Editing a minibinder against a bacterial thioredoxin-like protein

A leucine on one of the target's helices is the landmark of this site, with side chains from the binder's second and third helices gathered around it. The target is a bacterial thioredoxin-like fold domain-containing protein, and the site also takes in its N-terminus and another helix bearing acidic and aromatic residues. The binder is a helical miniprotein of 94 residues. All structures here, and all judgments of whether an edit helps or hurts binding, are computed rather than measured.

The target sequence is: MHSTIVFTDNLQKDAALSKRLNAPILLVVSQEHCPFCDLLKREVLNPMALSGDYRDKVVMREILIDLGESLINFEGKSEDAAEFAHRYDVYLTPTLLFLDPHGNELSKRIVDVNTVELFYFYLTSAIDSAREKMQ

The starting design is: MTEEEVEELEREIEERVERNAEAIRKLSLAELLEMLAKFTRQYEGAGRNLLEKAEEEGEDAITEEERDAFITLALRYKAYSRVLMEAIIEKLAR

This is the structural model for those sequences.
Amino acid sequence: MHSTIVFTDNLQKDAALSKRLNAPILLVVSQEHCPFCDLLKREVLNPMALSGDYRDKVVMREILIDLGESLINFEGKSEDAAEFAHRYDVYLTPTLLFLDPHGNELSKRIVDVNTVELFYFYLTSAIDSAREKMQ
Amino acid sequence: MTEEEVEELEREIEERVERNAEAIRKLSLAELLEMLAKFTRQYEGAGRNLLEKAEEEGEDAITEEERDAFITLALRYKAYSRVLMEAIIEKLAR
């Protein structure tokens, strides 16, 4: 059991897990130098992981786009994390993508995360919507 | 997290909750009830998971990250549940 959000460098492996669980992938596109990303993780994402409320109901993963790191994409190829994010037109962090095992967006992404007060409520609703689309 | 850091985090959370209390009170009864239920479920799940780990692996197996996540969750639950309950009571009392 993961008590905090898991960093990923292999989305093909995450996709395999998504297929096995029949659960969407929540991909948090983040940066190392991002106060709102840190706040979101501290107050929403890590508590959600600890609670286990969405265990096996969503594959929750984080990537960092400001460190020059690579990842294995949904096609099994190595790709720069920032270039991967830009192919989804993601330029702001944090951005939360709701993906199927093929990398297609299932539901509306969450972008403008400027406050965490009600965010847990909106995030859980968005996850539930994505889960319905996986059915 | 140190005791001083916990006190600072609690103050930050309380200040944010207070700034948003009026907006919370404007939510519908259904929204307030759902929100409280979600926070309550989150708190209960986290507590259960820590208890299970402590029973299976000992209390020393609980990581600093897990301790920090639970402290944060508990502080948020305490602050939000108070405002949510007050708002719910106000709507039901009428």
């Amino acid at each position: 059991m993961h008590s905090t959000i898991v960093f990923t460098d292999n989305l093909q492996k995450d996709a395999a897990l998504s297929k096995r669980l029949n659960a969407p992938i929540l991909l948090v596109v983040s940066q190392e130098h991002c106060p709102f990303c840190d706040l979101l993780k501290r107050e929403v994402l890590n508590p959600m992981a600890l609670s286990g409320d969405y265990r096996d109901k969503v594959v929750m993963r984080e990537i960092l786009i400001d460190l020059g790191e690579s990842l294995i994409n949904f096609e099994g190829k190595s790709e720069d994390a920032a270039e991967f994010a830009h192919r989804y037109d993601v330029y702001l962090t944090p951005t939360l993508l709701f993906l199927d095992p093929h990398g297609n967006e299932l539901s509306k992404r969450i972008v403008d995360v400027n406050t965490v007060e009600l965010f847990y409520f909106y995030l859980t609703s968005a996850i539930d919507s994505a889960r319905e689309k996986m059915q | 997290m140190t005791e001083e850091e916990v006190e600072e985090l609690e103050r930050e959370i309380e200040e944010r909750v207070e700034r948003n209390a009026e907006a919370i009170r404007k939510l519908s009864l259904a929204e307030l009830l759902e929100m409280l239920a979600k926070f309550t479920r989150q708190y209960e799940g986290a507590g259960r998971n820590l208890l299970e780990k402590a029973e299976e692996e000992g209390e020393d197996a609980i990581t600093e990250e897990e301790r920090d996540a639970f402290i944060t969750l508990a502080l948020r639950y305490k602050a939000y549940s108070r405002v949510l309950m007050e708002a719910i009571i106000e709507k039901l009392a009428r």

The first variant combines Leu27 to Tyr, in a binder loop, with Glu66 to Asp, on helix 3. Leu27 has no lasting contact with the target, while Glu66 rests against the target's Ser3 and hydrogen-bonds to it. Binding-wise, the variant is predicted to be improved, and both edits carry forward. Tyr27 reaches the target's Leu118 and hydrogen-bonds to its Tyr122, while Asp66 keeps the hold on Ser3 and adds a backbone hydrogen bond. Either edit could be responsible, and this comparison cannot separate them.

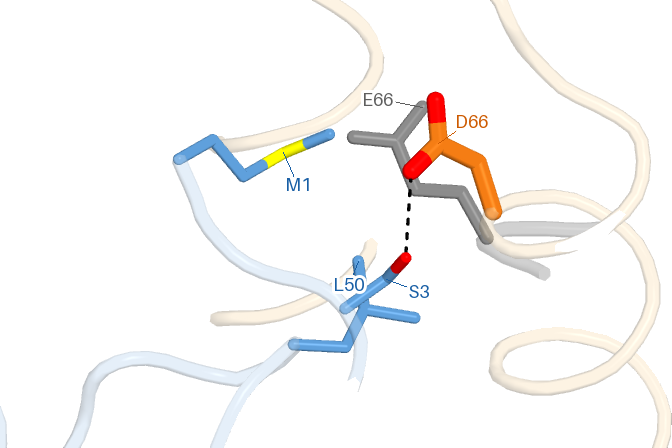
Glu66 to Asp, with the old side chain in gray, the new one in orange, and the target's Met1, Ser3 and Leu50 in blue. Each close-up shows one of several predicted models, with close polar atoms joined by dashes; some don't hold up in repeat predictions, and the text doesn't count them.

On helix 2, the binder's Leu50 to Asp replaces a side chain that lies against the landmark leucine, which happens to be the target's Leu50. The takeaway is that predicted binding deteriorates sharply, and the edit is dropped. The binder can no longer be placed on the target with confidence, so there are no new contacts to read. Presumably a short, charged side chain is a poor partner for a leucine.

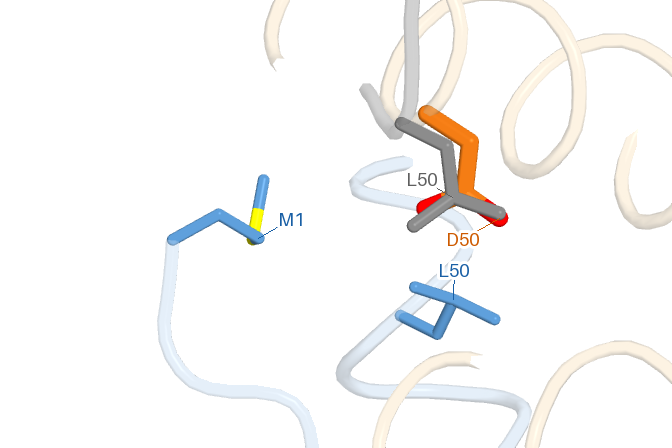
The binder's Leu50 to Asp, beside the target's Met1 and Leu50.

Leu73 to Phe alters a helix 3 residue that sits on the target's Pro47. The computed effect on binding is strongly detrimental, so Leu73 stays. Again no reliable bound arrangement emerges. Since both side chains are hydrophobic, the likely trouble is shape: a broad, rigid ring may not fit where the leucine does.

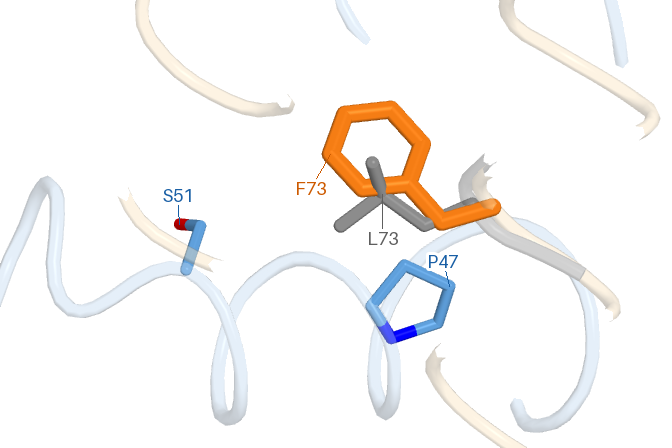
Leu73 to Phe, with the target's Pro47 and Ser51.

A turn away on the same helix, Ala69 to Glu replaces a methyl group tucked against the target's Ser3 and Leu50. The predicted verdict is a badly impaired binder, and the alanine is kept. Glu69 touches the target's Ser3 and Thr4 and hydrogen-bonds to its Asn46, but leaves Leu50, and the binder's Asp66 loses its backbone hydrogen bond to Ser3. The new polar contact probably cannot repay the cost of fitting a long, charged group into a small space.

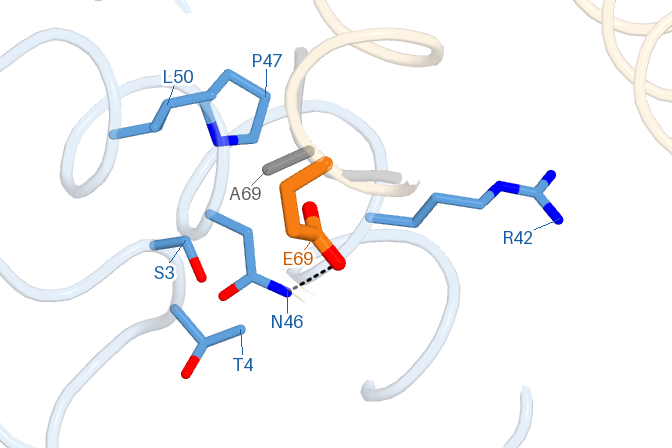
Ala69 to Glu, among target residues including Ser3, Thr4, Asn46 and Leu50.

Farther along helix 3 comes Tyr80 to Leu. The tyrosine lies against the target's Glu117 and Leu118 and hydrogen-bonds to the Glu117 backbone. Introduced into the binder, the edit gives a greatly improved predicted affinity, and this becomes the best design so far. Leu80 still touches Glu117, without the hydrogen bond, and the binder's Asn20 now bonds to that glutamate. A smaller side chain may let this part of the target settle more comfortably against the binder.

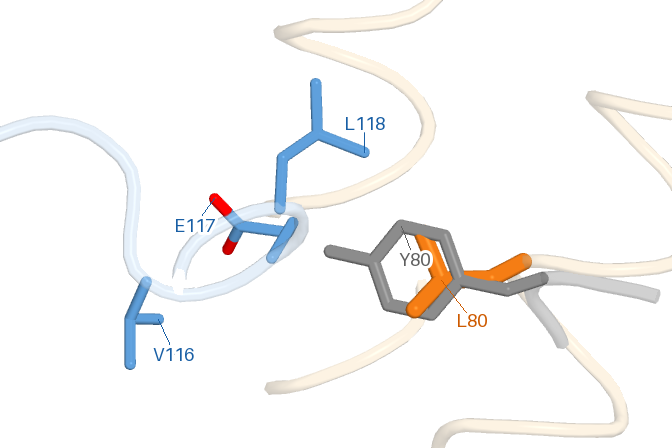
Tyr80 to Leu, with the target's Val116, Glu117 and Leu118.

Asn20 to Ser shortens that helix 1 partner of the target's Glu117. The edit reads as roughly neutral for predicted affinity, and Asn20 is retained. Serine also hydrogen-bonds to Glu117, which suggests that either small polar donor can do the job.

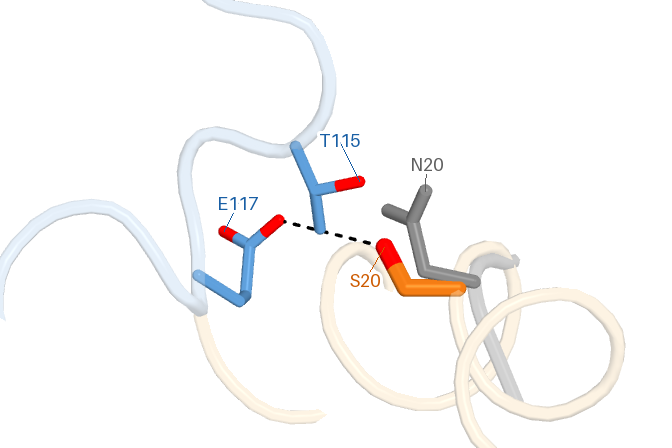
Asn20 to Ser, near the target's Thr115 and Glu117.

The binder's Leu50 to Glu returns to the leucine pair, placing a longer acid opposite the target's Leu50. In modelled binding, this variant is severely impaired, and it is set aside. The glutamate only grazes the target leucine, and the binder's Lys53 comes away from the target's Met1. With both acids faring so poorly, the position appears to need nonpolar surface, and extra reach does not make a carboxylate acceptable.

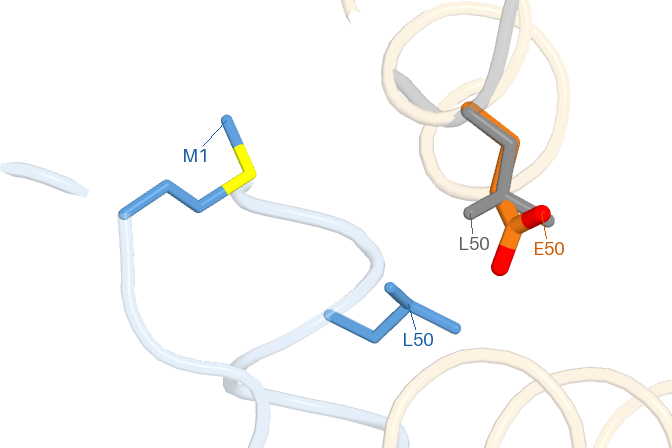
The binder's Leu50 to Glu, with the target's Met1 and Leu50.

Arg41 to Lys keeps the positive charge of a helix 2 residue that, in the best design so far, just brushes the target's Asp53. The upshot is that predicted binding holds about steady, and Arg41 remains. The lysine sits near the like charge of the target's Lys57 without evident cost, probably because the position is peripheral.

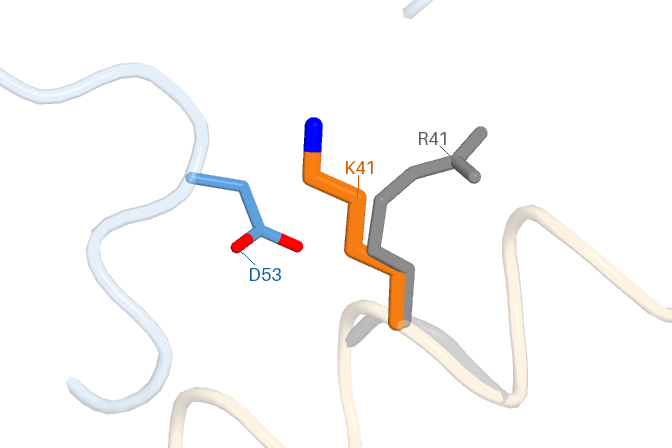
Arg41 to Lys, beside the target's Asp53.

The next variant pairs Arg16 to Asn, on helix 1, with Phe39 to Asn, on helix 2. Arg16 forms salt bridges with the target's Glu43 and Glu117 and leans on Val116, though it lies near the target's Arg42; Phe39 touches the target's Leu118 and Tyr120. The effect on predicted binding is unfavorable, and neither edit is kept. Asn16 hydrogen-bonds to Glu117 but cannot form the salt bridges, and Asn39 shifts to the target's Phe121. The binder's Asn20 also loses its bond to Glu117. Lost charge pairing, lost aromatic packing or both could account for the result.

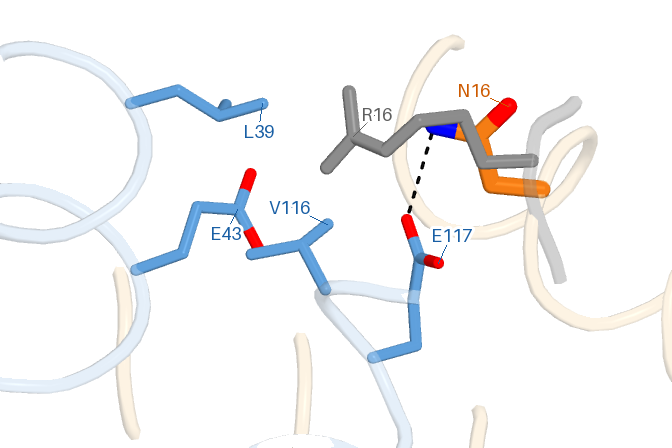
Arg16 to Asn, with the target's Leu39, Glu43, Val116 and Glu117.

Asp66 to Glu restores the starting residue where the aspartate hydrogen-bonds to the target's Ser3. The computed verdict is a weaker binder, so Asp66 stays. Glu66 rests on the target's Ser3 and Leu50 but makes no hydrogen bond in this setting. The shorter acid seems better placed, which suggests that it contributed to the first variant's gain, while leaving the share of Tyr27 unknown.

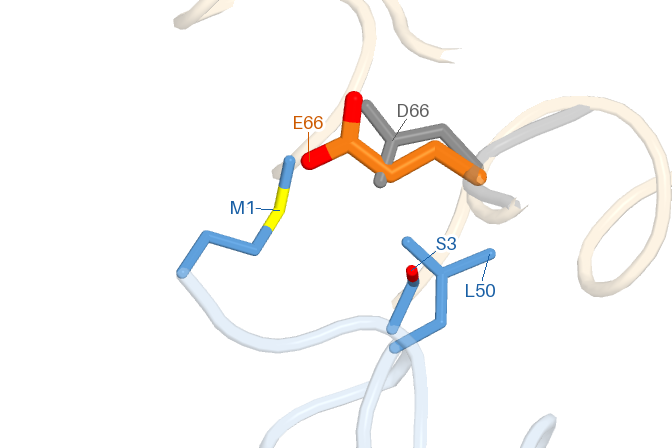
Asp66 to Glu, near the target's Met1, Ser3 and Leu50.

Gln42 to Leu changes a helix 2 residue lying against the target's Ser51 and Tyr120. With this edit in place, the expected affinity is compromised, and the glutamine is kept. Leu42 holds on to Tyr120 but trades Ser51 for the target's Met48. An unbranched side chain with a polar tip may suit the neighborhood of a serine better, even with hydrophobic partners close by.

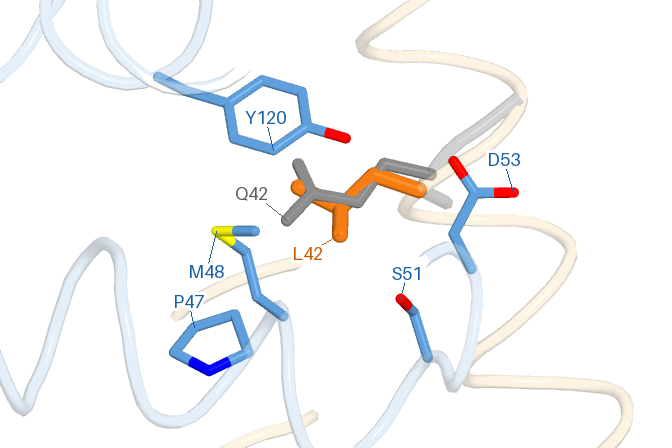
Gln42 to Leu, among target residues including Met48, Ser51 and Tyr120.

One turn along, Ala46 to Tyr replaces a methyl group that meets the target's Leu50 and Ser51. Here the takeaway is a steep fall in predicted binding, and Ala46 remains. The tyrosine touches the same residues, but the two Leu50 side chains part, and the binder's Glu12 loses its salt bridge to the target's Arg42. Those losses suggest that the ring props the surfaces apart where alanine lets them close.

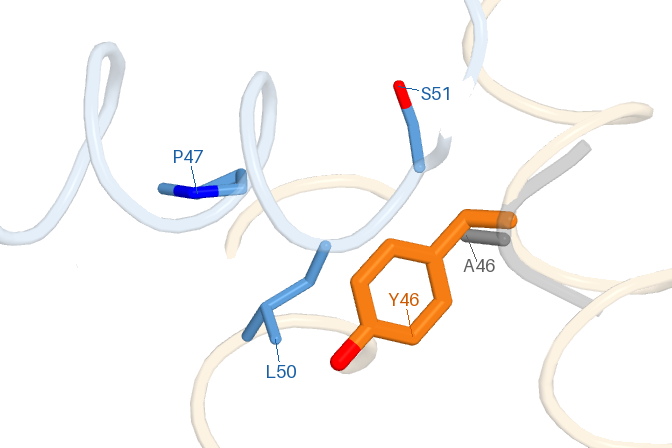
Ala46 to Tyr, with the target's Pro47, Leu50 and Ser51.

Asp66 to His puts a ring in place of the acid that hydrogen-bonds to the target's Ser3. The modelled effect on binding is detrimental, and the edit is not adopted. His66 lies against the target's Met1 and Ser3 without a hydrogen bond. As with glutamate, simple contact seems a poor substitute for a short, well-placed acceptor.

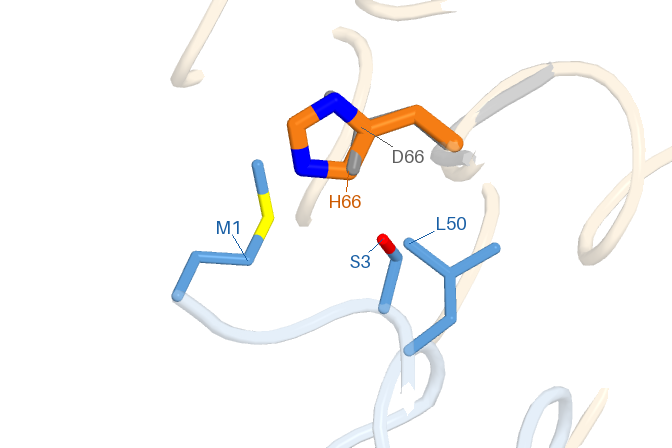
Asp66 to His, beside the target's Met1, Ser3 and Leu50.

Arg16 to Tyr and Arg76 to Leu come together in the next variant. Arg16 pairs with the target's Glu43 and Glu117, while Arg76, on helix 3, forms a salt bridge with Glu43 and hydrogen-bonds to the target backbone at Glu43, Val116 and Glu117. The verdict is a binder predicted to be much weaker, and both edits are dropped. Tyr16 moves over to bond with the target backbone at Leu118 and Phe119, and Leu76 scarcely reaches Glu43. The binder's Glu12 also loses its salt bridge, and Tyr27 its hydrogen bond. Removing both positive charges from this acidic patch is a plausible cause, though neither edit can be blamed alone.

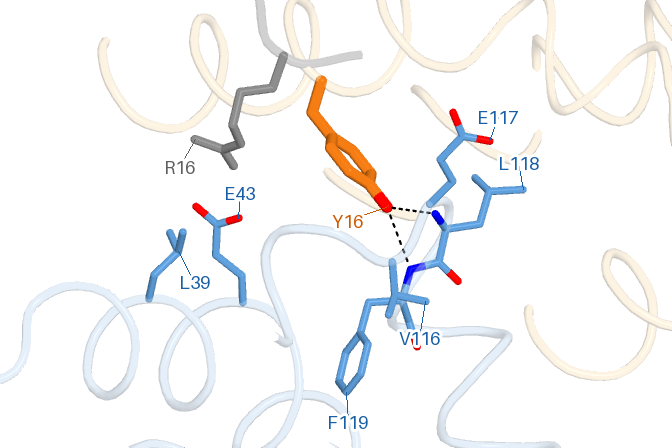
Arg16 to Tyr, among target residues including Glu43, Glu117, Leu118 and Phe119.

Another pair joins Phe39 to Tyr with Leu80 to Phe. Phe39 rests on the target's Leu118 and Tyr120, and Leu80 on its Glu117. Together the edits lower the predicted affinity, and neither carries forward. Tyr39 hydrogen-bonds to the Glu117 backbone, while the binder's Arg76 loses its own bond there, and Phe80 touches both Glu117 and Leu118. The added bulk may crowd this corner, in keeping with the earlier advantage of leucine over tyrosine at position 80, but either edit could be at fault.

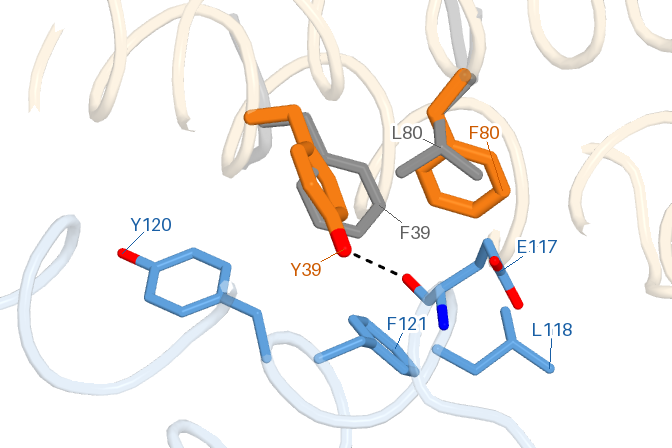
Phe39 to Tyr and Leu80 to Phe, with the target's Glu117, Leu118, Tyr120 and Phe121.

Arg76 to Ala, on its own, replaces the arginine that pairs with the target's Glu43 and bonds to the target backbone. Introduced into the binder, it gives an improved predicted affinity, and the variant becomes the best design so far. Ala76 makes no persistent target contact. Elsewhere, the binder's Lys38 gains a hydrogen bond to the target's Tyr54, and Leu80 shifts from the target's Glu117 to Leu118. The contacts alone do not explain the gain. Perhaps confining a large, charged side chain costs more than its bonds return, provided Arg16 remains to pair with the glutamates.

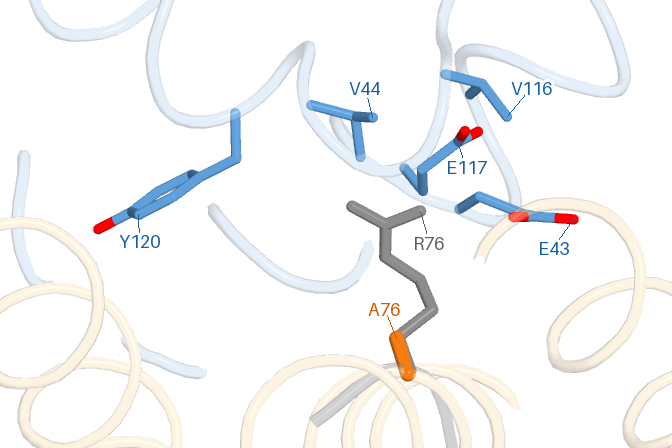
Arg76 to Ala, among target residues including Glu43, Val116, Glu117 and Tyr120.

Met35 to Ala shortens a helix 2 side chain that lies on the target's Phe121. The edit reads as strongly reducing the computed affinity, and Met35 stays. Alanine still touches Phe121, and the binder's Glu34 joins it there, but Lys38 loses its bond to the target's Tyr54. A methyl group probably covers much less of the ring than a long, flexible methionine does.

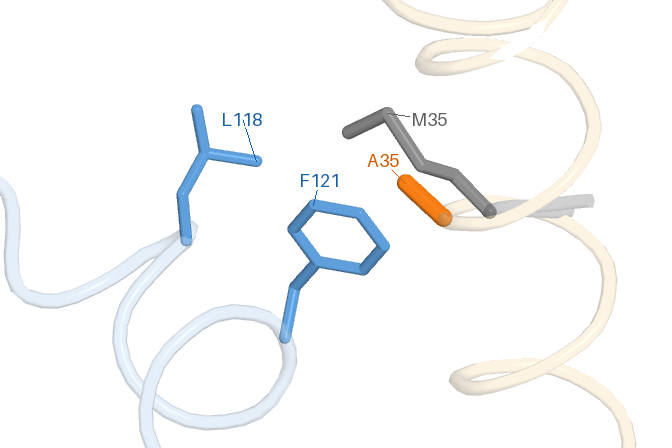
Met35 to Ala, with the target's Leu118 and Phe121.

Lys38 to Met, also on helix 2, changes a residue that runs along the target's Tyr54, Tyr120, Phe121 and Thr124, hydrogen-bonds to Tyr54 and Thr124, and forms a salt bridge with the target's Asp128. Binding-wise, the variant is predicted to be heavily impaired, and the lysine is kept. Met38 still touches Tyr120, Phe121 and Thr124 but makes none of the polar bonds. Since much of the packing survives, the charged tip is likely what is missed.

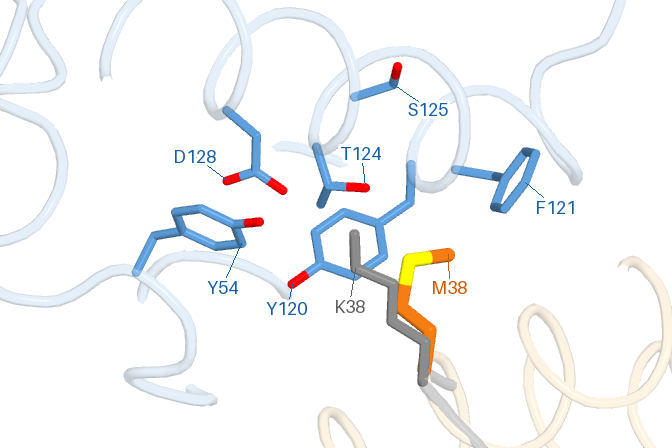
Lys38 to Met, among target residues including Tyr54, Tyr120, Phe121, Thr124 and Asp128.

The best design overall carries Leu27 to Tyr, Glu66 to Asp, Arg76 to Ala and Tyr80 to Leu. It is predicted to bind far better than the starting design, and its interface is modelled with confidence.

The final sequence is: MTEEEVEELEREIEERVERNAEAIRKYSLAELLEMLAKFTRQYEGAGRNLLEKAEEEGEDAITEEDRDAFITLALAYKALSRVLMEAIIEKLAR

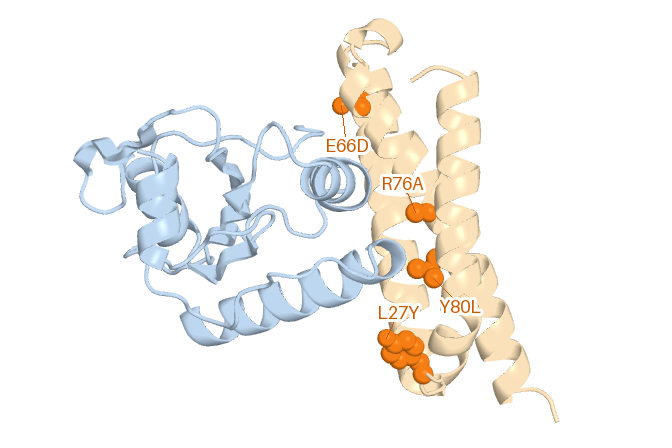
The whole final complex, with the target in pale blue, the binder in pale orange, and the side chains that differ from the start as orange spheres.

Around the target's Pro47, Leu50 and Ser51, the predictions favor a close, mostly nonpolar fit: alanines at binder positions 46 and 69, leucines at 50 and 73, and a glutamine alongside at 42. Acids at 50 or 69 and aromatic rings at 46 or 73 are the things to avoid. Toward the target's Ser3, they favor a short hydrogen-bonding aspartate at binder position 66 over glutamate or histidine.

Against the target's Tyr120 and Phe121, the predictions favor a long hydrophobic side chain at binder position 35 and a lysine at 38 that both lies along the rings and reaches polar partners beyond them. Near the target's Glu43 and Glu117, they favor leucine over tyrosine at 80 and alanine over arginine at 76, and accept either asparagine or serine at 20. The binder's Arg16 and Phe39 look worth keeping, though both are tested only in paired edits, while peripheral position 41 takes arginine or lysine. Across the site, fit appears to count for more than an added hydrogen bond.